Researcher: The surface this binder covers is mostly loops, with a few strand residues, and mixes hydrophobic side chains with acidic ones. It belongs to a VCBS repeat-containing protein from a Gemmatimonadota bacterium.

The target sequence is MPPSRWRSGTPIRWPLLSCLLMLAACAPTLAGPDGFPLSPAEQAALRPLLAAHPGARLARRADHTAPLLAEYLADHPGFHPYFSRADVDQSGRPDLLVALVARGTLGPEFTLYFFRDSAAGFGAPVRLGQPLPFADSAILPGEGGLYLGPLESDAGFFFTWNPVTGRLEEVRDSTS

The starting 68-residue minibinder is MTEEERRRKILKQARHNVKQDYDDEQVTEFFYRMLAPRLDLSPEGQREMLEDLKEEYRREMEEKRRRR

Folding the sequences together gives this model.
Amino acid sequence: MPPSRWRSGTPIRWPLLSCLLMLAACAPTLAGPDGFPLSPAEQAALRPLLAAHPGARLARRADHTAPLLAEYLADHPGFHPYFSRADVDQSGRPDLLVALVARGTLGPEFTLYFFRDSAAGFGAPVRLGQPLPFADSAILPGEGGLYLGPLESDAGFFFTWNPVTGRLEEVRDSTS
Amino acid sequence: MTEEERRRKILKQARHNVKQDYDDEQVTEFFYRMLAPRLDLSPEGQREMLEDLKEEYRREMEEKRRRR
């Protein structure tokens, strides 16, 4: 079996690798939605996603049209309806939840992405369903899952982390 | 919970997301993209539920206009 060079304890020092790292360090800083600062790992995760969807952008607070947002922000000033950091998979590392927005047939349409964090950085984004007209709904992470829906309501969709399948799975039985 | 009660809950949840200004094509698209995969209905059952949803939505919008 070939060893993983990227996980050895011995650093690899090649002039070409040093040049490539310096070029990557010169890449423009990617700002989060509404000026939220992004870590280098979050920037590295989000850049390929945005490049793959050139008609889309990170959704901003102003893309949220429900009147309750202003009142909710008064009580939760760091809240963002389309950008969250939370330990959804209960790994001990905050995961990343974001929405991209683009114009679609239902108006502004939001596509939700989930990035699991690990010691090796963020994994590939997992799309949570189809694009939605999600302007009056928000991402609310919770213990081992999340809620996607209106603030101050249970009319949305609940998801739980399933460690056996390694996926967020929609809760279909409200009585369990 | 009966299957009818489950369907009623899903439709109630969905009405919150349907915009007041959607035309029939947009309500149809929302139903098939978001609701139908969750409802576990035959194609005929889906069409029937879609028509019920459109009628209830139209009725609600007429009632809201009368209150203004």

Modeller: All structures and outcomes here are computed rather than measured, with each mutation's effect inferred from a prediction of the interface. Residues numbered above 100 are the target's, and the rest are the binder's. Each mutant is compared with the parent sequence, the best design up to that point.

Researcher: Before I order Gln13Trp, does it hurt binding?

Modeller: No, it is predicted to help. In the first helix, Gln13 rests only on target Ala155, whereas tryptophan also reaches Pro150 and Phe157. Its broad ring probably suits that nonpolar patch. This becomes the parent sequence.

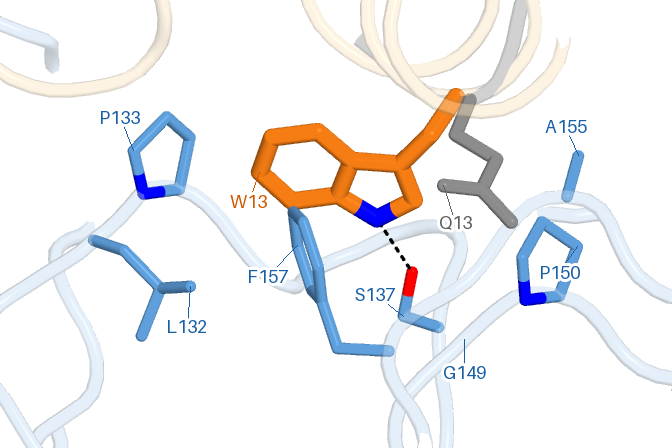
Gln13Trp near Pro150, Ala155 and Phe157, with the old side chain gray, the new one orange and target residues blue. In every panel, a dashed line is a polar contact in that particular model; the description keeps to bonds found in a majority of the models.

Researcher: Is the Phe30Tyr mutant tighter or looser than the parent sequence?

Modeller: Neither, as modelled. Both rings lie against target Leu106 and Pro133 from the second helix. The binder shifts and sheds some first-helix contacts, but the hydroxyl seems tolerable. Phenylalanine stays.

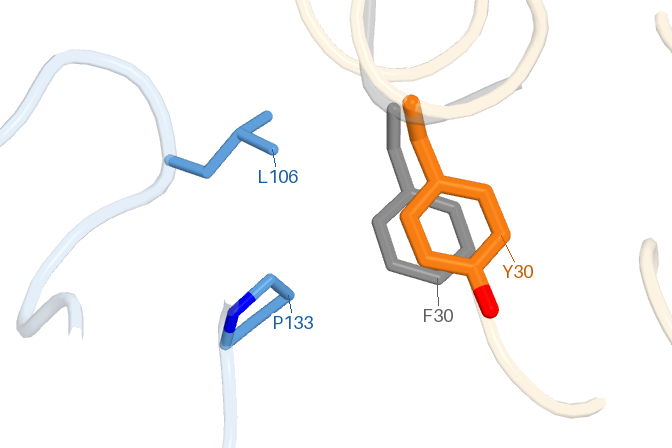
Phe30Tyr beside target Leu106 and Pro133.

Researcher: Does Arg6Lys weaken or strengthen the association?

Modeller: It is expected to do neither. Arg6, in the first helix, leans on target Arg172 despite their like charges, while lysine finds no lasting partner. Lost packing and relieved repulsion may cancel. Arginine stays.

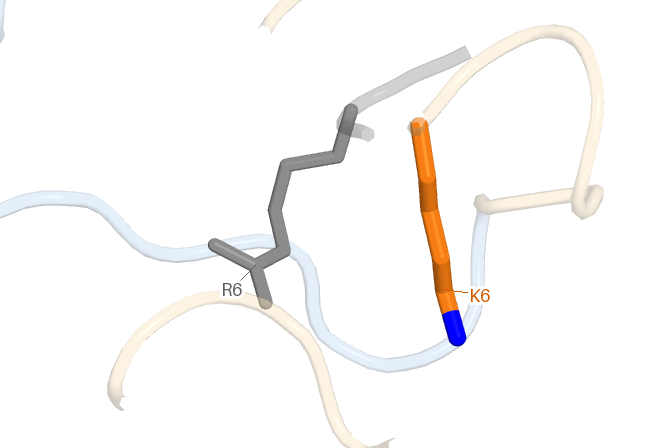
Arg6Lys, with no target residue close enough to draw.

Researcher: Is Ile10Leu + Phe30Ala + Arg33Phe bad news for binding?

Modeller: Yes, very bad in the prediction, which cannot place the binder reliably. Ile10 has no steady contact, but the mutant loses Phe30's ring and Arg33's salt bridge to target Glu109 and hydrogen bond to the Pro131 backbone. Either loss could matter, and the three mutations cannot be separated.

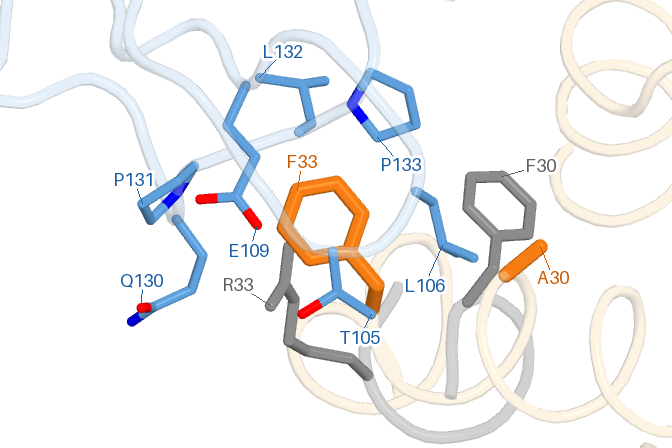
Arg33Phe and Phe30Ala near target Leu106, Glu109, Pro131 and Pro133.

Researcher: True or false: Tyr22Leu + Glu29Met + Pro37Gly strengthens binding.

Modeller: False; predicted binding is far weaker, with no dependable pose. Loop residue Tyr22 hydrogen-bonds to the target's Leu106 backbone and second-helix Glu29 to Thr105, bonds these nonpolar replacements cannot reproduce. Pro37 only grazes Arg172, though glycine could loosen the helix. No single mutation can be blamed.

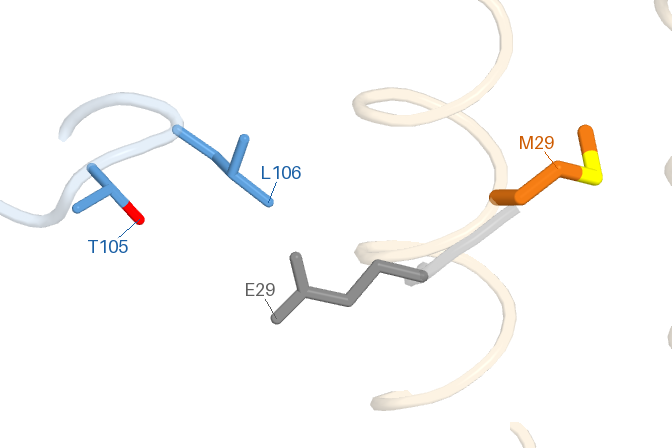
Glu29Met beside target Thr105 and Leu106.

Researcher: Judge Phe30His: does binding drop?

Modeller: Yes, it drops steeply in the model, and the pose becomes uncertain. Since tyrosine is tolerated, I infer that target Leu106 and Pro133 need a larger, more hydrophobic ring than histidine's.

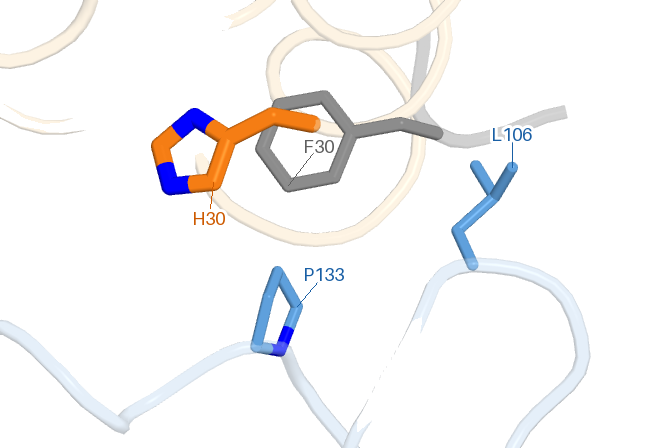
Phe30His beside target Leu106 and Pro133.

Researcher: Would Glu29Asp hurt binding?

Modeller: Yes, predicted binding suffers. Aspartate keeps the hydrogen bond to target Thr105 and the contact with Leu106, but its charge sits near Glu109. Repulsion may contribute, as may Lys9 losing touch with Asp154. The parent sequence stands.

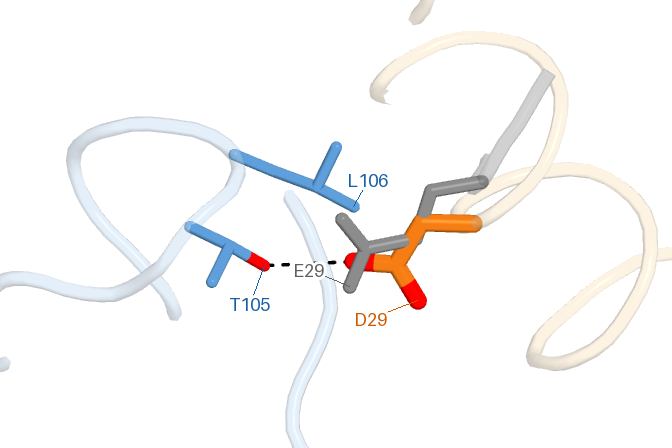
Glu29Asp beside target Thr105 and Leu106.

Researcher: Is Met1His + Thr2Ser + Gln26Val tighter or looser?

Modeller: Far looser by prediction, with no trustworthy placement. The first two residues hardly engage the target, whereas second-helix Gln26 hydrogen-bonds to the Thr105 backbone and rests on Leu106. Valine cannot make that bond and is a poor helix former, so it is a suspect, though never tested alone.

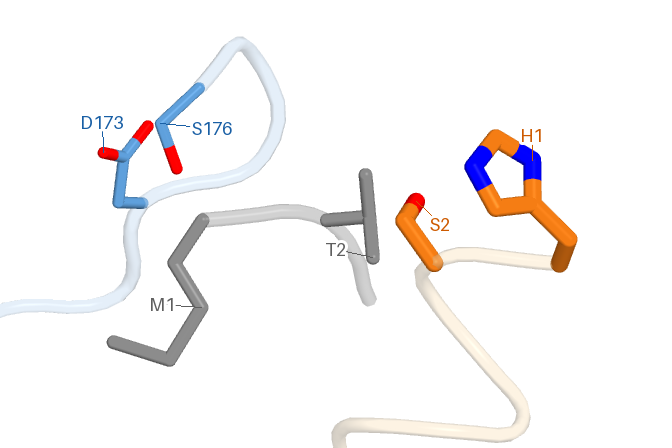
Met1His and Thr2Ser near target Asp173 and Ser176.

Researcher: Does Lys9Ile + Asp21Asn + Met34Phe weaken or strengthen the association?

Modeller: Neither, as computed. Isoleucine gives up Lys9's salt bridge to target Asp154, and loop position 21 touches nothing either way. In the second helix, Phe34 extends methionine's Leu132 contact to Leu106, Pro131 and Pro133. Gain and loss may balance, and none of these is kept.

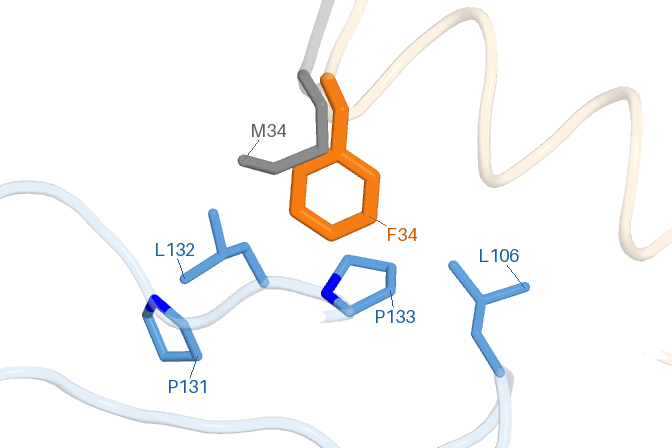
Met34Phe among target Leu106, Pro131, Leu132 and Pro133.

Researcher: Is Lys12Glu bad news?

Modeller: It is predicted to be neither good nor bad. Both side chains rest on target Ala155 from the first helix, so charge seems to matter little in this setting. Lysine stays.

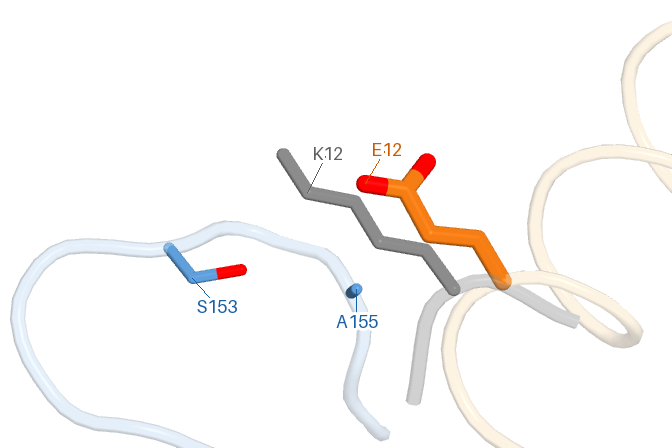
Lys12Glu near target Ser153 and Ala155.

Researcher: True or false: Met1Phe strengthens binding.

Modeller: False; modelled binding is essentially unchanged. Like methionine, the ring merely brushes target Ser174 and Thr175, apparently finding nowhere to settle. Methionine stays.

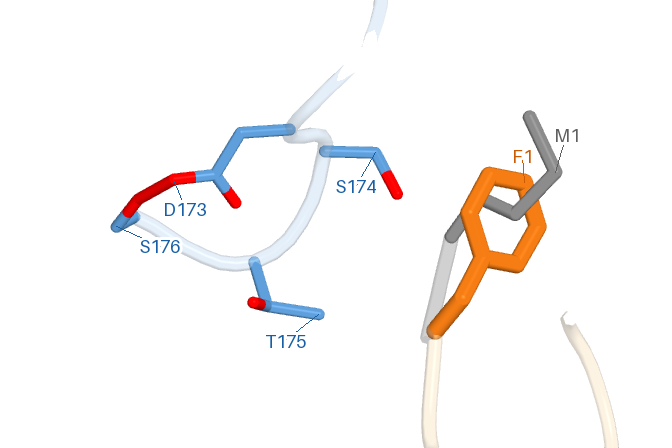
Met1Phe near target Asp173, Ser174 and Thr175.

Researcher: Does binding drop with Lys9Glu?

Modeller: Yes, the prediction has it falling. Lys9 pairs with target Asp154 and touches Ala155, while glutamate holds neither. An acid facing Asp154 is probably unwelcome, so the mutation is dropped.

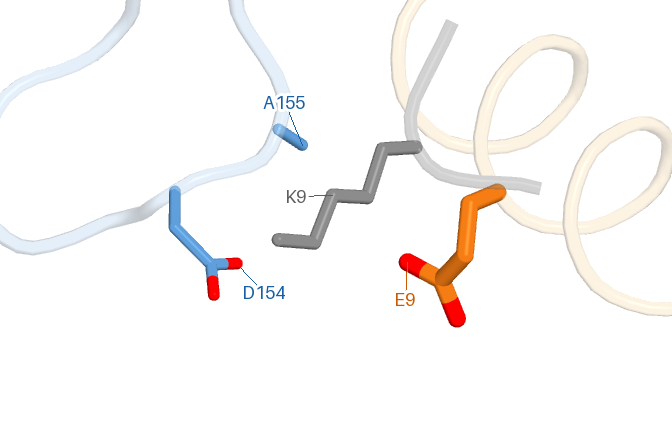
Lys9Glu near target Asp154 and Ala155.

Researcher: Before I order Arg7Gln + Val18Ala + Glu25Asp, does it hurt binding?

Modeller: No, it is expected to help. None of these helical positions steadily touches the target before or after, so the contacts offer no explanation and no one mutation earns the credit. All three join Trp13 in the parent sequence.

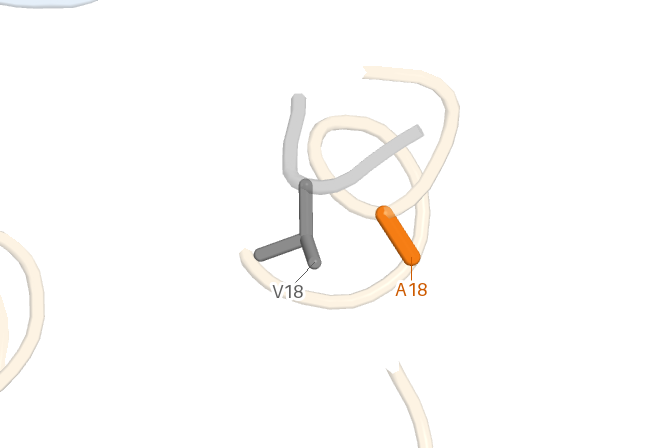
Val18Ala, with no target residue close enough to draw.

Researcher: Is the Glu29Arg mutant tighter or looser?

Modeller: Much looser, as modelled. Arginine still touches target Thr105 but loses the hydrogen bond and the Leu106 contact. Glu29 itself lies near Glu109 in this parent sequence, yet reversing its charge brings no benefit. With aspartate also worse, glutamate's reach and hydrogen bonding seem to count more than that repulsion.

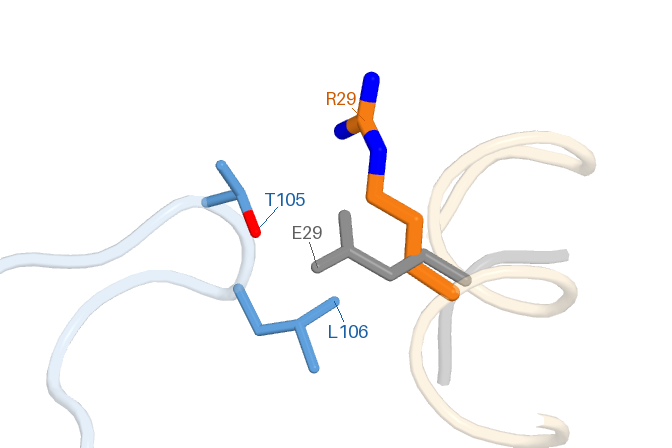
Glu29Arg beside target Thr105 and Leu106.

Researcher: Does Lys9Ser weaken or strengthen the association?

Modeller: It strengthens the predicted association greatly. Lysine rests on target Asp154, whereas serine hydrogen-bonds to the Gly156 backbone through both its hydroxyl and its own backbone. A small side chain probably lets the first helix draw closer. The second helix also gains hydrogen bonds, from Arg33 to Thr105 and from Arg38 to the Gln130 backbone. Serine enters the parent sequence.

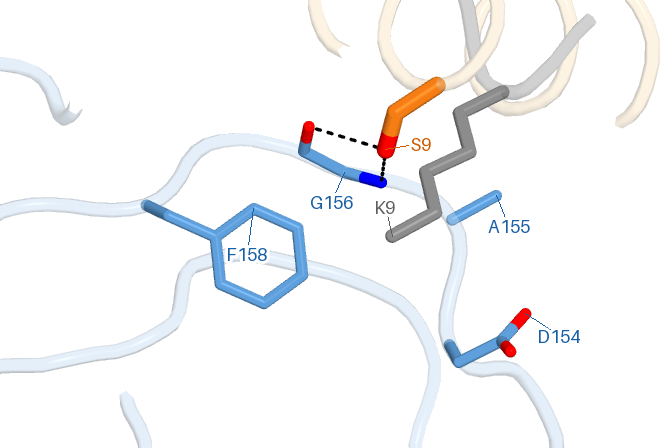
Lys9Ser near target Asp154, Ala155, Gly156 and Phe158.

Researcher: Is Ser9Ile bad news?

Modeller: Yes, very bad by prediction, and no reliable pose remains. Isoleucine lacks the hydroxyl, and its branched bulk may prevent the close approach to target Gly156. Its earlier neutral showing came alongside other mutations and against lysine, which also lacks those bonds.

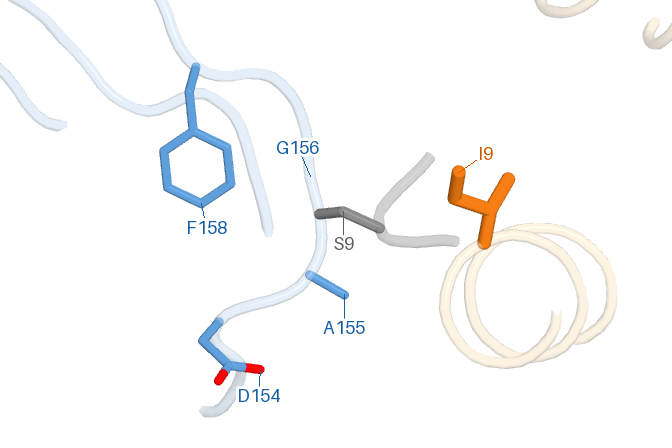
Ser9Ile near target Asp154, Ala155, Gly156 and Phe158.

Researcher: True or false: Arg6Asp strengthens binding.

Modeller: False; computed binding is far weaker. Arg6 now forms a salt bridge with target Glu170 and lies against Val171 and Arg172. Aspartate keeps none of this, and Ser9's bonds to Gly156 vanish too. Lysine's earlier neutrality may reflect its retained charge, or the absence of that salt bridge then.

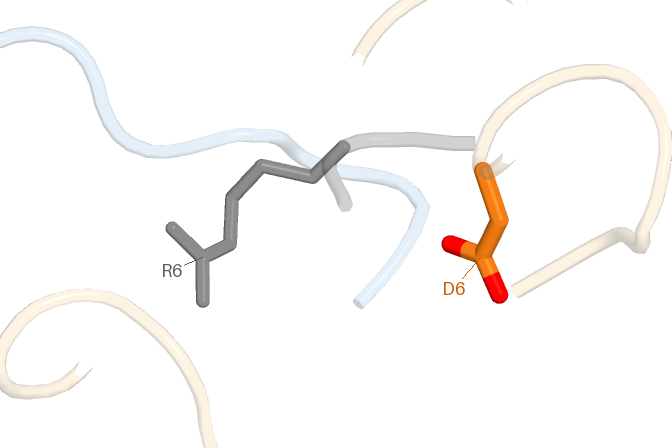
Arg6Asp, with no target residue close enough to draw.

Researcher: Which design comes out best overall?

Modeller: Arg7Gln + Lys9Ser + Gln13Trp + Val18Ala + Glu25Asp, which has a confidently modelled interface and is predicted to bind far better than the start.

Its sequence is MTEEERQRSILKWARHNAKQDYDDDQVTEFFYRMLAPRLDLSPEGQREMLEDLKEEYRREMEEKRRRR

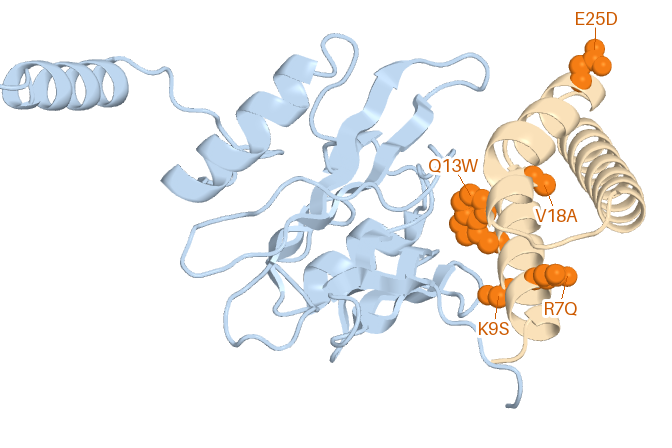
The final complex, with the target pale blue, the binder pale orange and side chains that differ from the start as orange spheres.

Researcher: What does this target want from a binder?

Modeller: On the first helix, the predictions favor a large aromatic at 13, where tryptophan covers target Leu132, Pro133, Pro150 and Phe157 and hydrogen-bonds to Ser137. They also favor a small hydrogen-bonding serine at 9 against Gly156, and arginine at 6 beside Glu170.

On the second helix, they favor phenylalanine or tyrosine at 30 over Leu106 and Pro133, and glutamate at 29 for Thr105. Tyr22, Gln26, Arg33, Met34 and Arg38 look worth keeping for their packing, hydrogen bonds and salt bridges, though none is tested alone. Positions 1 and 12 appear more forgiving.

The predictions argue against acids at 6 or 9, isoleucine in place of Ser9, histidine at 30, and shortening Glu29 or reversing its charge.